Engineer: This site mixes greasy side chains on strands and helices with charged and polar ones, so a binder must cover the former without stranding the latter. The target is a DUF3284 domain-containing protein from Enterococcus cecorum: MKVTRTIPVTSDEFYDCIENEVMQHAQSKKIHSGLTYNILNKKSGINTTIHIIEYTRHQCYSFTFSSLSENITISYHTEETEDGLKIKMEQIIDGYETKKMNKIFKWFSDGVYLGRMTDTIFEMQKKIEKQRKVV

The starting binder is a nanobody: QVQLQESGGGLVQPGGSLRLSCTASESFFMPLIMGWYRQISGKERELVARIRAISGSTDYSDSVKGRFTITRDNTKNTVYLQMNSLKRGDTAVYYCNALGIEAFVPREIWGQGTQVTVSS

Backbone model:
Amino acid sequence: MKVTRTIPVTSDEFYDCIENEVMQHAQSKKIHSGLTYNILNKKSGINTTIHIIEYTRHQCYSFTFSSLSENITISYHTEETEDGLKIKMEQIIDGYETKKMNKIFKWFSDGVYLGRMTDTIFEMQKKIEKQRKVV
Amino acid sequence: QVQLQESGGGLVQPGGSLRLSCTASESFFMPLIMGWYRQISGKERELVARIRAISGSTDYSDSVKGRFTITRDNTKNTVYLQMNSLKRGDTAVYYCNALGIEAFVPREIWGQGTQVTVSS
């Protein structure tokens, strides 16, 4: 599943936000391909593991978070254009046979999640714009 | 902040049924996995059921398999847990959980908990 949007931000702004948020959450000095960290749940003691599959500044930011039976991968591929930063966002379920759904239900469900992926890109834009005002 | 709104708990006799619901209402949060954990008094929180929002794939603990069914409504950002053939051992606080994306990073969110009591 994928969506593409161009937003009026620079590639530096986009990747600076990624690096700041990931390094803070991972308590790491550097984001890189292969970086692994946990989201600690203090109430349950259960950790969700985040694995950075690919990080290439100005090109790609991709991560997986593991579940009991499958991995879900989120990928951002970016290209600077005359109209702003072009962002392709993808969601991939790797290593598992996807449960076959009714075609109409799948089509409707996919449409809802395309809208949510678009909203995620606009939330990124909002966070970058807020960062500009602070700096 | 993203919050989960839970409902549907209560008191029921053994063999009875309850239906829990949980909604992630904030548009800036994209849930990818939602479900329930439970805490039986004096024990650690344990998985009950989880569902992937896009694929519809489910995980159940062995203790509830065949009795509980998790389903989703992606248009409402809502998941449901149908609990059938309830036993006294199912008495617990049931917590909704969502794993998803908030802009640049993944997030995990918990509900406040809903009491389920199975007693005659």
């Amino acid at each position: 599943m994928k969506v593409t949007r161009t937003i009026p931000v620079t590639s530096d702004e986009f990747y600076d936000c990624i690096e700041n948020e990931v390094m803070q959450h991972a308590q790491s000095k550097k984001i890189h391909s292969g970086l692994t960290y946990n989201i600690l749940n203090k109430k349950s003691g259960i950790n969700t593991t985040i694995h950075i599959i690919e990080y290439t500044r100005h090109q790609c930011y991709s991560f997986t978070f593991s579940s009991l039976s499958e991995n879900i991968t989120i990928s951002y591929h970016t290209e600077e254009t005359e109209d702003g930063l072009k962002i392709k966002m993808e969601q991939i379920i790797d290593g598992y046979e996807t449960k076959k759904m009714n075609k109409i239900f799948k089509w409707f469900s996919d449409g809802v999640y395309l809208g949510r992926m678009t909203d995620t890109i606009f939330e990124m834009q909002k966070k970058i714009e807020k960062q500009r005002k602070v700096v | 902040q993203v919050q989960l709104q839970e409902s549907g708990g209560g008191l029921v006799q053994p063999g009875g049924s309850l239906r829990l619901s949980c909604t992630a209402s904030e548009s800036f949060f994209m849930p990818l996995i939602m479900g329930w954990y439970r805490q039986i008094s004096g024990k650690e929180r344990e998985l009950v059921a989880r569902i992937r929002a896009i694929s519809g794939s489910t995980d159940y603990s062995d203790s509830v398999k065949g009795r509980f069914t998790i389903t989703r409504d992606n248009t409402k950002n809502t998941v449901y847990l149908q609990m059938n053939s309830l036993k006294r051992g199912d008495t617990a606080v049931y917590y909704c959980n969502a794993l998803g994306i908030e802009a640049f990073v993944p997030r995990e969110i918990w509900g406040q908990g809903t009491q389920v009591t199975v007693s005659s």

Analyst: All structures and outcomes here are computed rather than measured. Numbering runs sequentially along each chain, not by an antibody scheme.

Engineer: Tell me whether Arg50Lys+Gly56Asp in the binder's CDR2 raises binding.

Analyst: It doesn't; predicted binding is flat. Arg50 only grazes the target, whereas lysine hydrogen-bonds to target Leu68's backbone and pairs with target Glu70. Asp56 makes little contact. The pose shifts and contacts with target Tyr113 are lost, perhaps cancelling the gains.

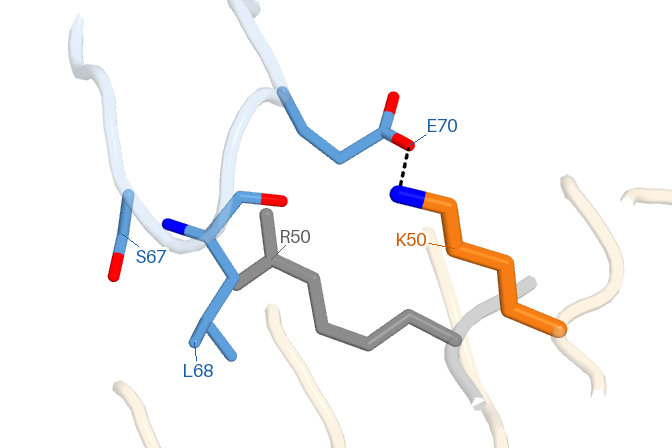
Arg50Lys, old side chain gray and new orange, with target Ser67, Leu68 and Glu70 in blue. Here and below, any dashes link polar atoms that lie close in one sampled model; the text follows the consensus of the predictions, so the two can differ.

Engineer: Does the Phe28Asn variant outperform the starting design?

Analyst: No, they are predicted to perform alike. Either CDR1 side chain rests against target Glu123, so the ring seems dispensable in this design.

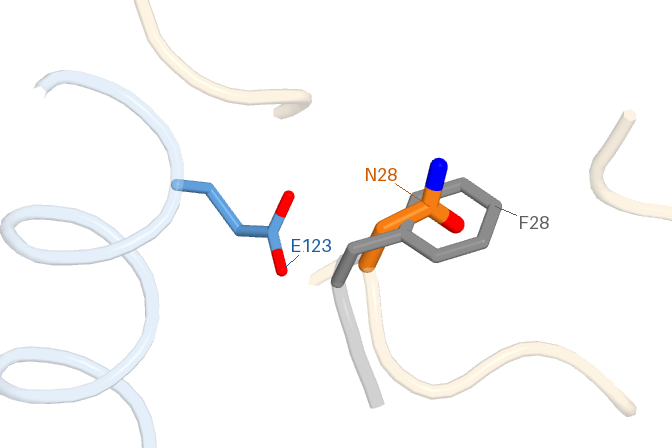
Phe28Asn beside target Glu123.

Engineer: Is Ala53Thr+Pro106Ala harmful or helpful?

Analyst: Helpful, by prediction, and it becomes the working design. In CDR2, position 53 loses contact with target Tyr113. In CDR3, proline touches target Ile50, Phe63 and Phe65, while alanine keeps only Phe65. Binder Ala103 gains a backbone hydrogen bond to target Tyr76, so the loop may settle better, but neither edit can be credited alone.

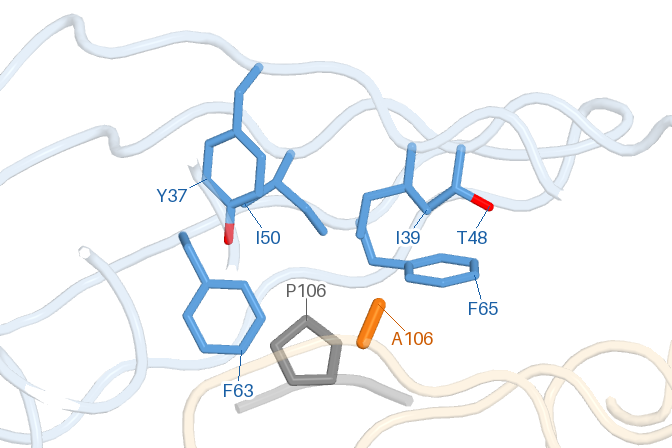
Pro106Ala with target Ile50, Phe63 and Phe65.

Engineer: Could Leu32Phe+Arg107Ser give a tighter hold?

Analyst: No, the modelled hold stays similar. In CDR1, Phe32 keeps target Ile72 but trades Phe65 for Gln91 and Tyr113. In CDR3, serine removes a positive charge near target Lys127, yet together the edits bring no net benefit.

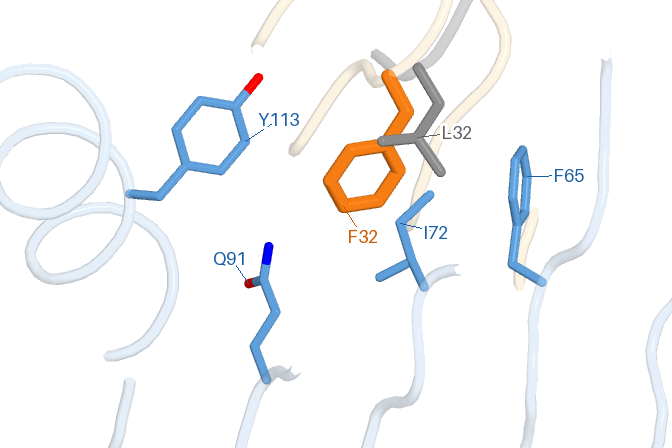
Leu32Phe with target Phe65, Ile72, Gln91 and Tyr113.

Engineer: What happens to binding in the Arg50Asp variant?

Analyst: It is predicted to go down. Arginine lies against target Leu68, while the shorter aspartate merely brushes target Ile46. Binder Ile33 and Arg52 also lose contacts with Leu68, suggesting a weakened grip on that target loop.

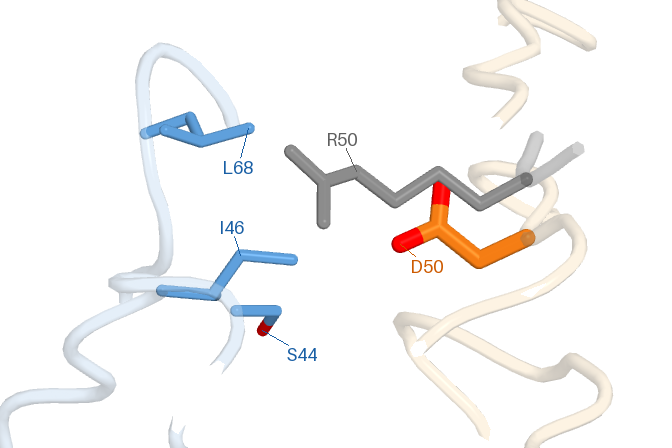
Arg50Asp with target Ser44, Ile46 and Leu68.

Engineer: Say whether Leu99Tyr raises binding.

Analyst: It doesn't; computed binding is level. This CDR3 leucine touches target Ile46 and Phe65. Tyrosine keeps Ile46 and swaps Phe65 for packing and a hydrogen bond with target Thr48, apparently an even exchange.

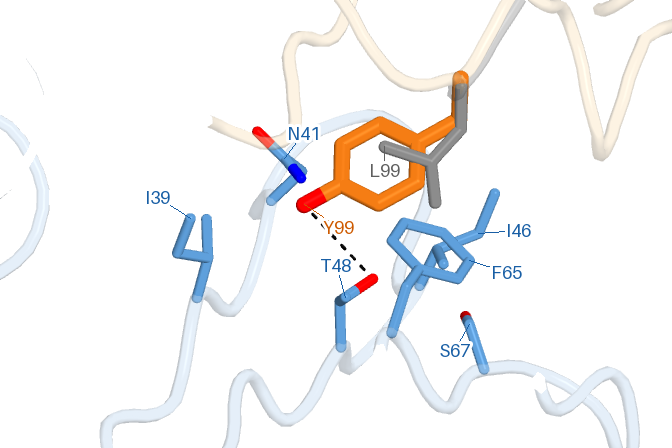
Leu99Tyr with target Ile46, Thr48 and Phe65.

Engineer: Does Ser55Tyr+Glu102Lys outperform the working design?

Analyst: No, it is predicted to underperform. In CDR2, serine's hydrogen bond to target Glu70 gives way to tyrosine packing against target Ile93, Met101 and Lys106 in a shifted pose. CDR3 position 102 makes little contact with either charge. The added bulk or the charge reversal could be responsible.

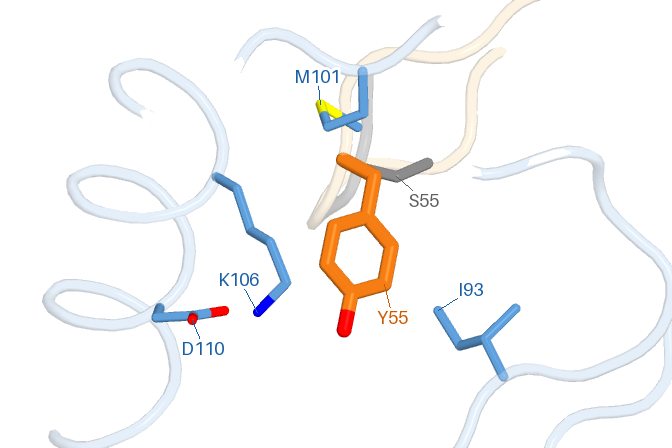
Ser55Tyr, with the old binder laid onto the new pose, near target Ile93, Met101 and Lys106.

Engineer: Is Glu108Asn harmful or helpful?

Analyst: Harmful, the predictions suggest. This CDR3 glutamate touches target Asn41 and hydrogen-bonds to target Ser44. Asparagine bonds to Asn41 instead, and binder Tyr37 also loses its bond to Ser44's backbone. Glutamate's reach or charge may secure that target loop.

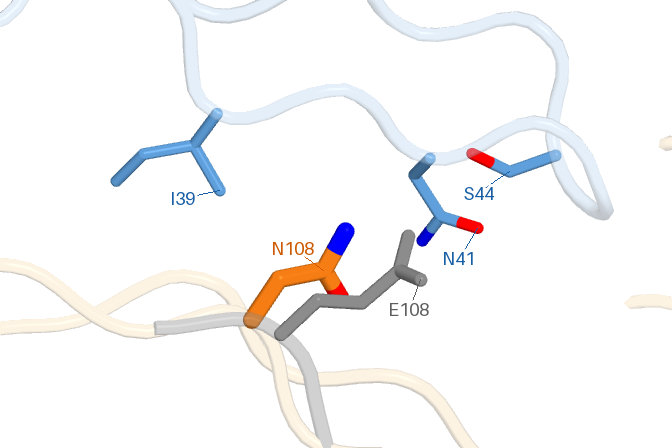
Glu108Asn with target Ile39, Asn41 and Ser44.

Engineer: Could Ser27Asp+Gly56Asn tighten the hold?

Analyst: No, the predicted hold is far looser. In CDR1, Ser27 hydrogen-bonds to target Asp119, which aspartate hardly touches, and the pose shifts. Position 56 has no stable contact either way. Repulsion between the acids is plausible, though losing glycine's flexibility could also matter.

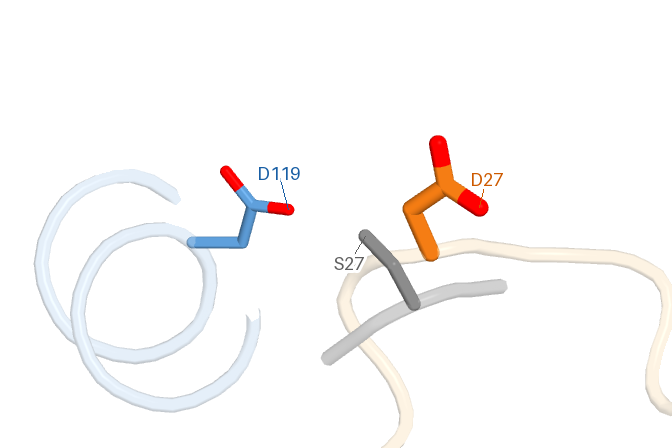
Ser27Asp beside target Asp119.

Engineer: What happens to binding with Phe28Tyr+Glu108Asn?

Analyst: It is expected to fall. Like phenylalanine, Tyr28 lies against target Asp119 and Glu123, though a backbone hydrogen bond replaces the packing with Thr120. Asn108 loses glutamate's contacts with target Asn41 and Ser44. Since Glu108Asn is unfavorable alone, it is the likelier cause.

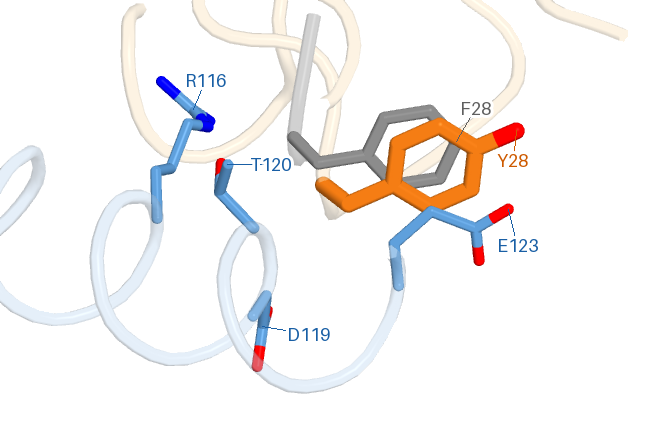
Phe28Tyr with target Asp119, Thr120 and Glu123.

Engineer: Tell me whether Leu32Ile raises binding.

Analyst: It does in the predictions, and the edit joins the working design. Isoleucine keeps leucine's contacts with target Phe65 and Ile72 and adds Glu70. Binder Ile54 and Ile101 now meet Ile72 too, and binder Glu102 forms a salt bridge with target Lys127. Branching nearer the backbone may let this hydrophobic cluster fit more closely.

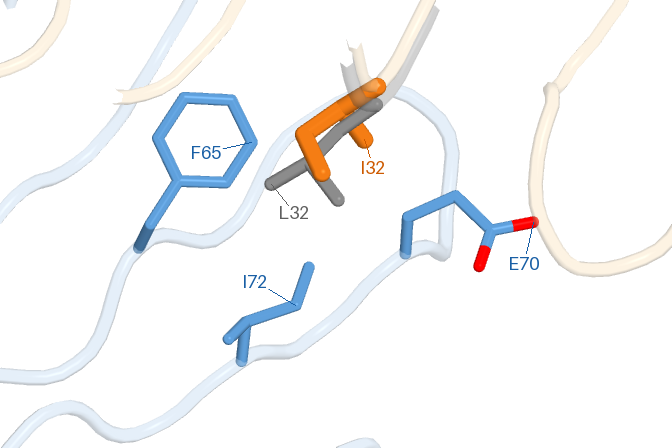
Leu32Ile with target Phe65, Glu70 and Ile72.

Engineer: Does Arg52Tyr+Phe104Arg outperform that working design?

Analyst: No, it underperforms in predicted binding. In CDR2, Tyr52 still touches target Glu70 but loses arginine's hydrogen bond to target Leu68's backbone. In CDR3, Phe104 fills a largely hydrophobic target pocket. Arginine there pairs with target Glu21 but loses Phe14 and Tyr76 and approaches the like-charged Lys127. Either edit could be costly.

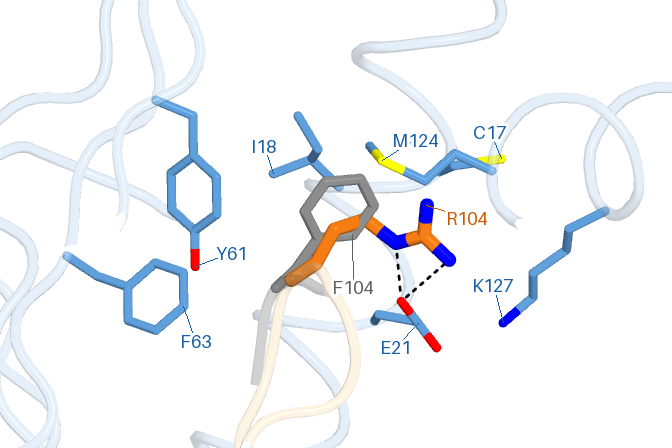
Phe104Arg with target Ile18, Glu21, Met124 and Lys127.

Engineer: Is Phe104Leu harmful or helpful?

Analyst: Neither, as modelled. Leucine loses target Phe14 but retains Cys17, Ile18, Glu21, Tyr61, Tyr76 and Met124, along with the backbone hydrogen bond to Tyr61. The pocket seems to accept a nonpolar side chain without a ring.

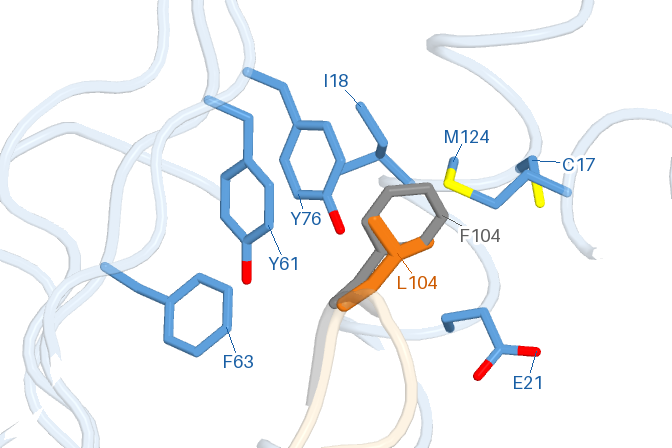
Phe104Leu with target Ile18, Tyr61, Tyr76 and Met124.

Engineer: Could Phe28Glu give a tighter hold?

Analyst: No, a much looser one is predicted. The ring spans target Asp119, Thr120 and Glu123, whereas glutamate keeps only Glu123, acid against acid, and the pose moves. Neutral asparagine is tolerated in the starting design, so repulsion seems a better explanation than ring loss alone.

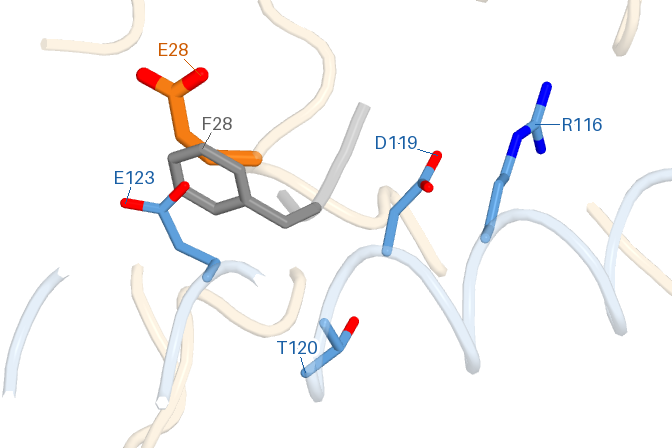
Phe28Glu with target Asp119, Thr120 and Glu123.

Engineer: What happens to binding in the Phe104Leu+Arg107Lys variant?

Analyst: It is expected to stay put. Leucine again preserves most pocket contacts, and position 107 goes from grazing target Glu21 to no lasting contact. Binder Glu102 loses its salt bridge to target Lys127, suggesting that pairing is dispensable.

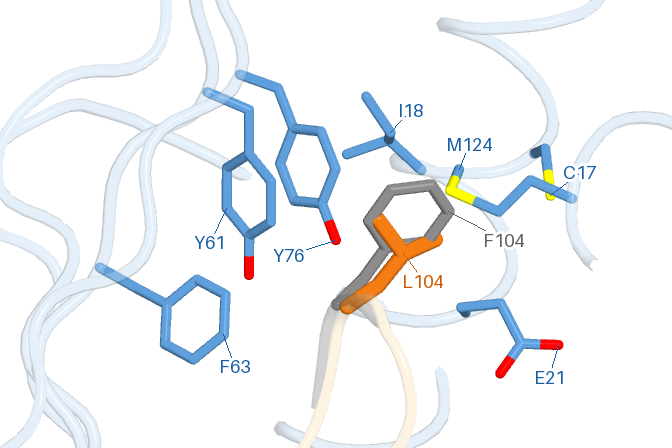
Phe104Leu with target Cys17, Ile18, Glu21 and Tyr61.

Engineer: Say whether Arg52Phe raises binding.

Analyst: It doesn't; it lowers predicted binding sharply. Phenylalanine still meets target Glu70, but its ring cannot donate arginine's hydrogen bond to target Leu68's backbone. Binder Phe28, Ile32 and Ile33 also lose contacts, so arginine may help seat CDR1.

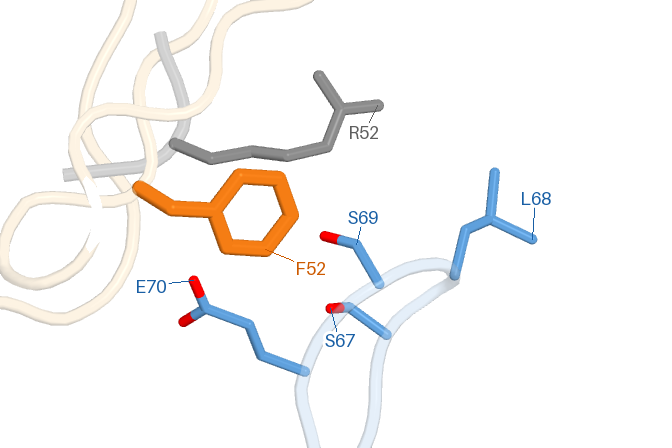
Arg52Phe with target Ser67, Leu68 and Glu70.

Engineer: Which design is best overall?

Analyst: The one carrying Leu32Ile+Ala53Thr+Pro106Ala, which has a confidently modelled interface and is predicted to bind far better than the start: QVQLQESGGGLVQPGGSLRLSCTASESFFMPIIMGWYRQISGKERELVARIRTISGSTDYSDSVKGRFTITRDNTKNTVYLQMNSLKRGDTAVYYCNALGIEAFVAREIWGQGTQVTVSS

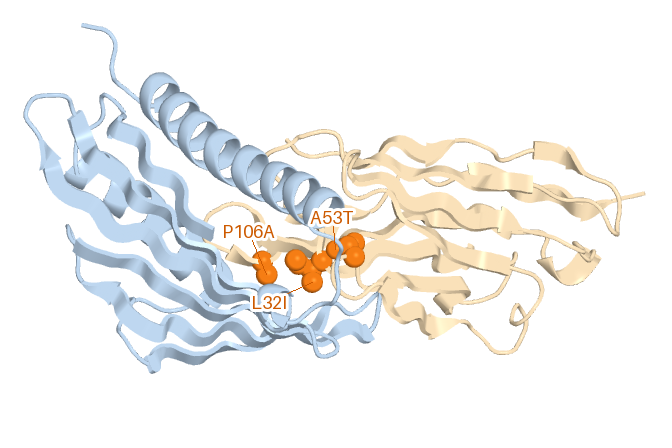
The final complex, target pale blue and binder pale orange, with side chains that differ from the start as orange spheres.

Engineer: What does this target want from a binder?

Analyst: The predictions favor nonpolar side chains over the target's strands around Phe65 and Ile72: binder Ile32, Ile101 and Ala106, the last seen only together with Thr53. Binder position 99 takes leucine or tyrosine, and 104 takes phenylalanine or leucine in the pocket. Around that core, they favor hydrogen bonds from binder Ser27, Arg52, Ser55 and Glu108 to target Asp119, Leu68, Glu70 and Ser44, respectively.

They disfavor acids at binder positions 28 and 50, an aromatic ring at 52 and asparagine at 108. Asp27, Tyr55 and Arg104 also look risky in the binder, though each appears only alongside another edit.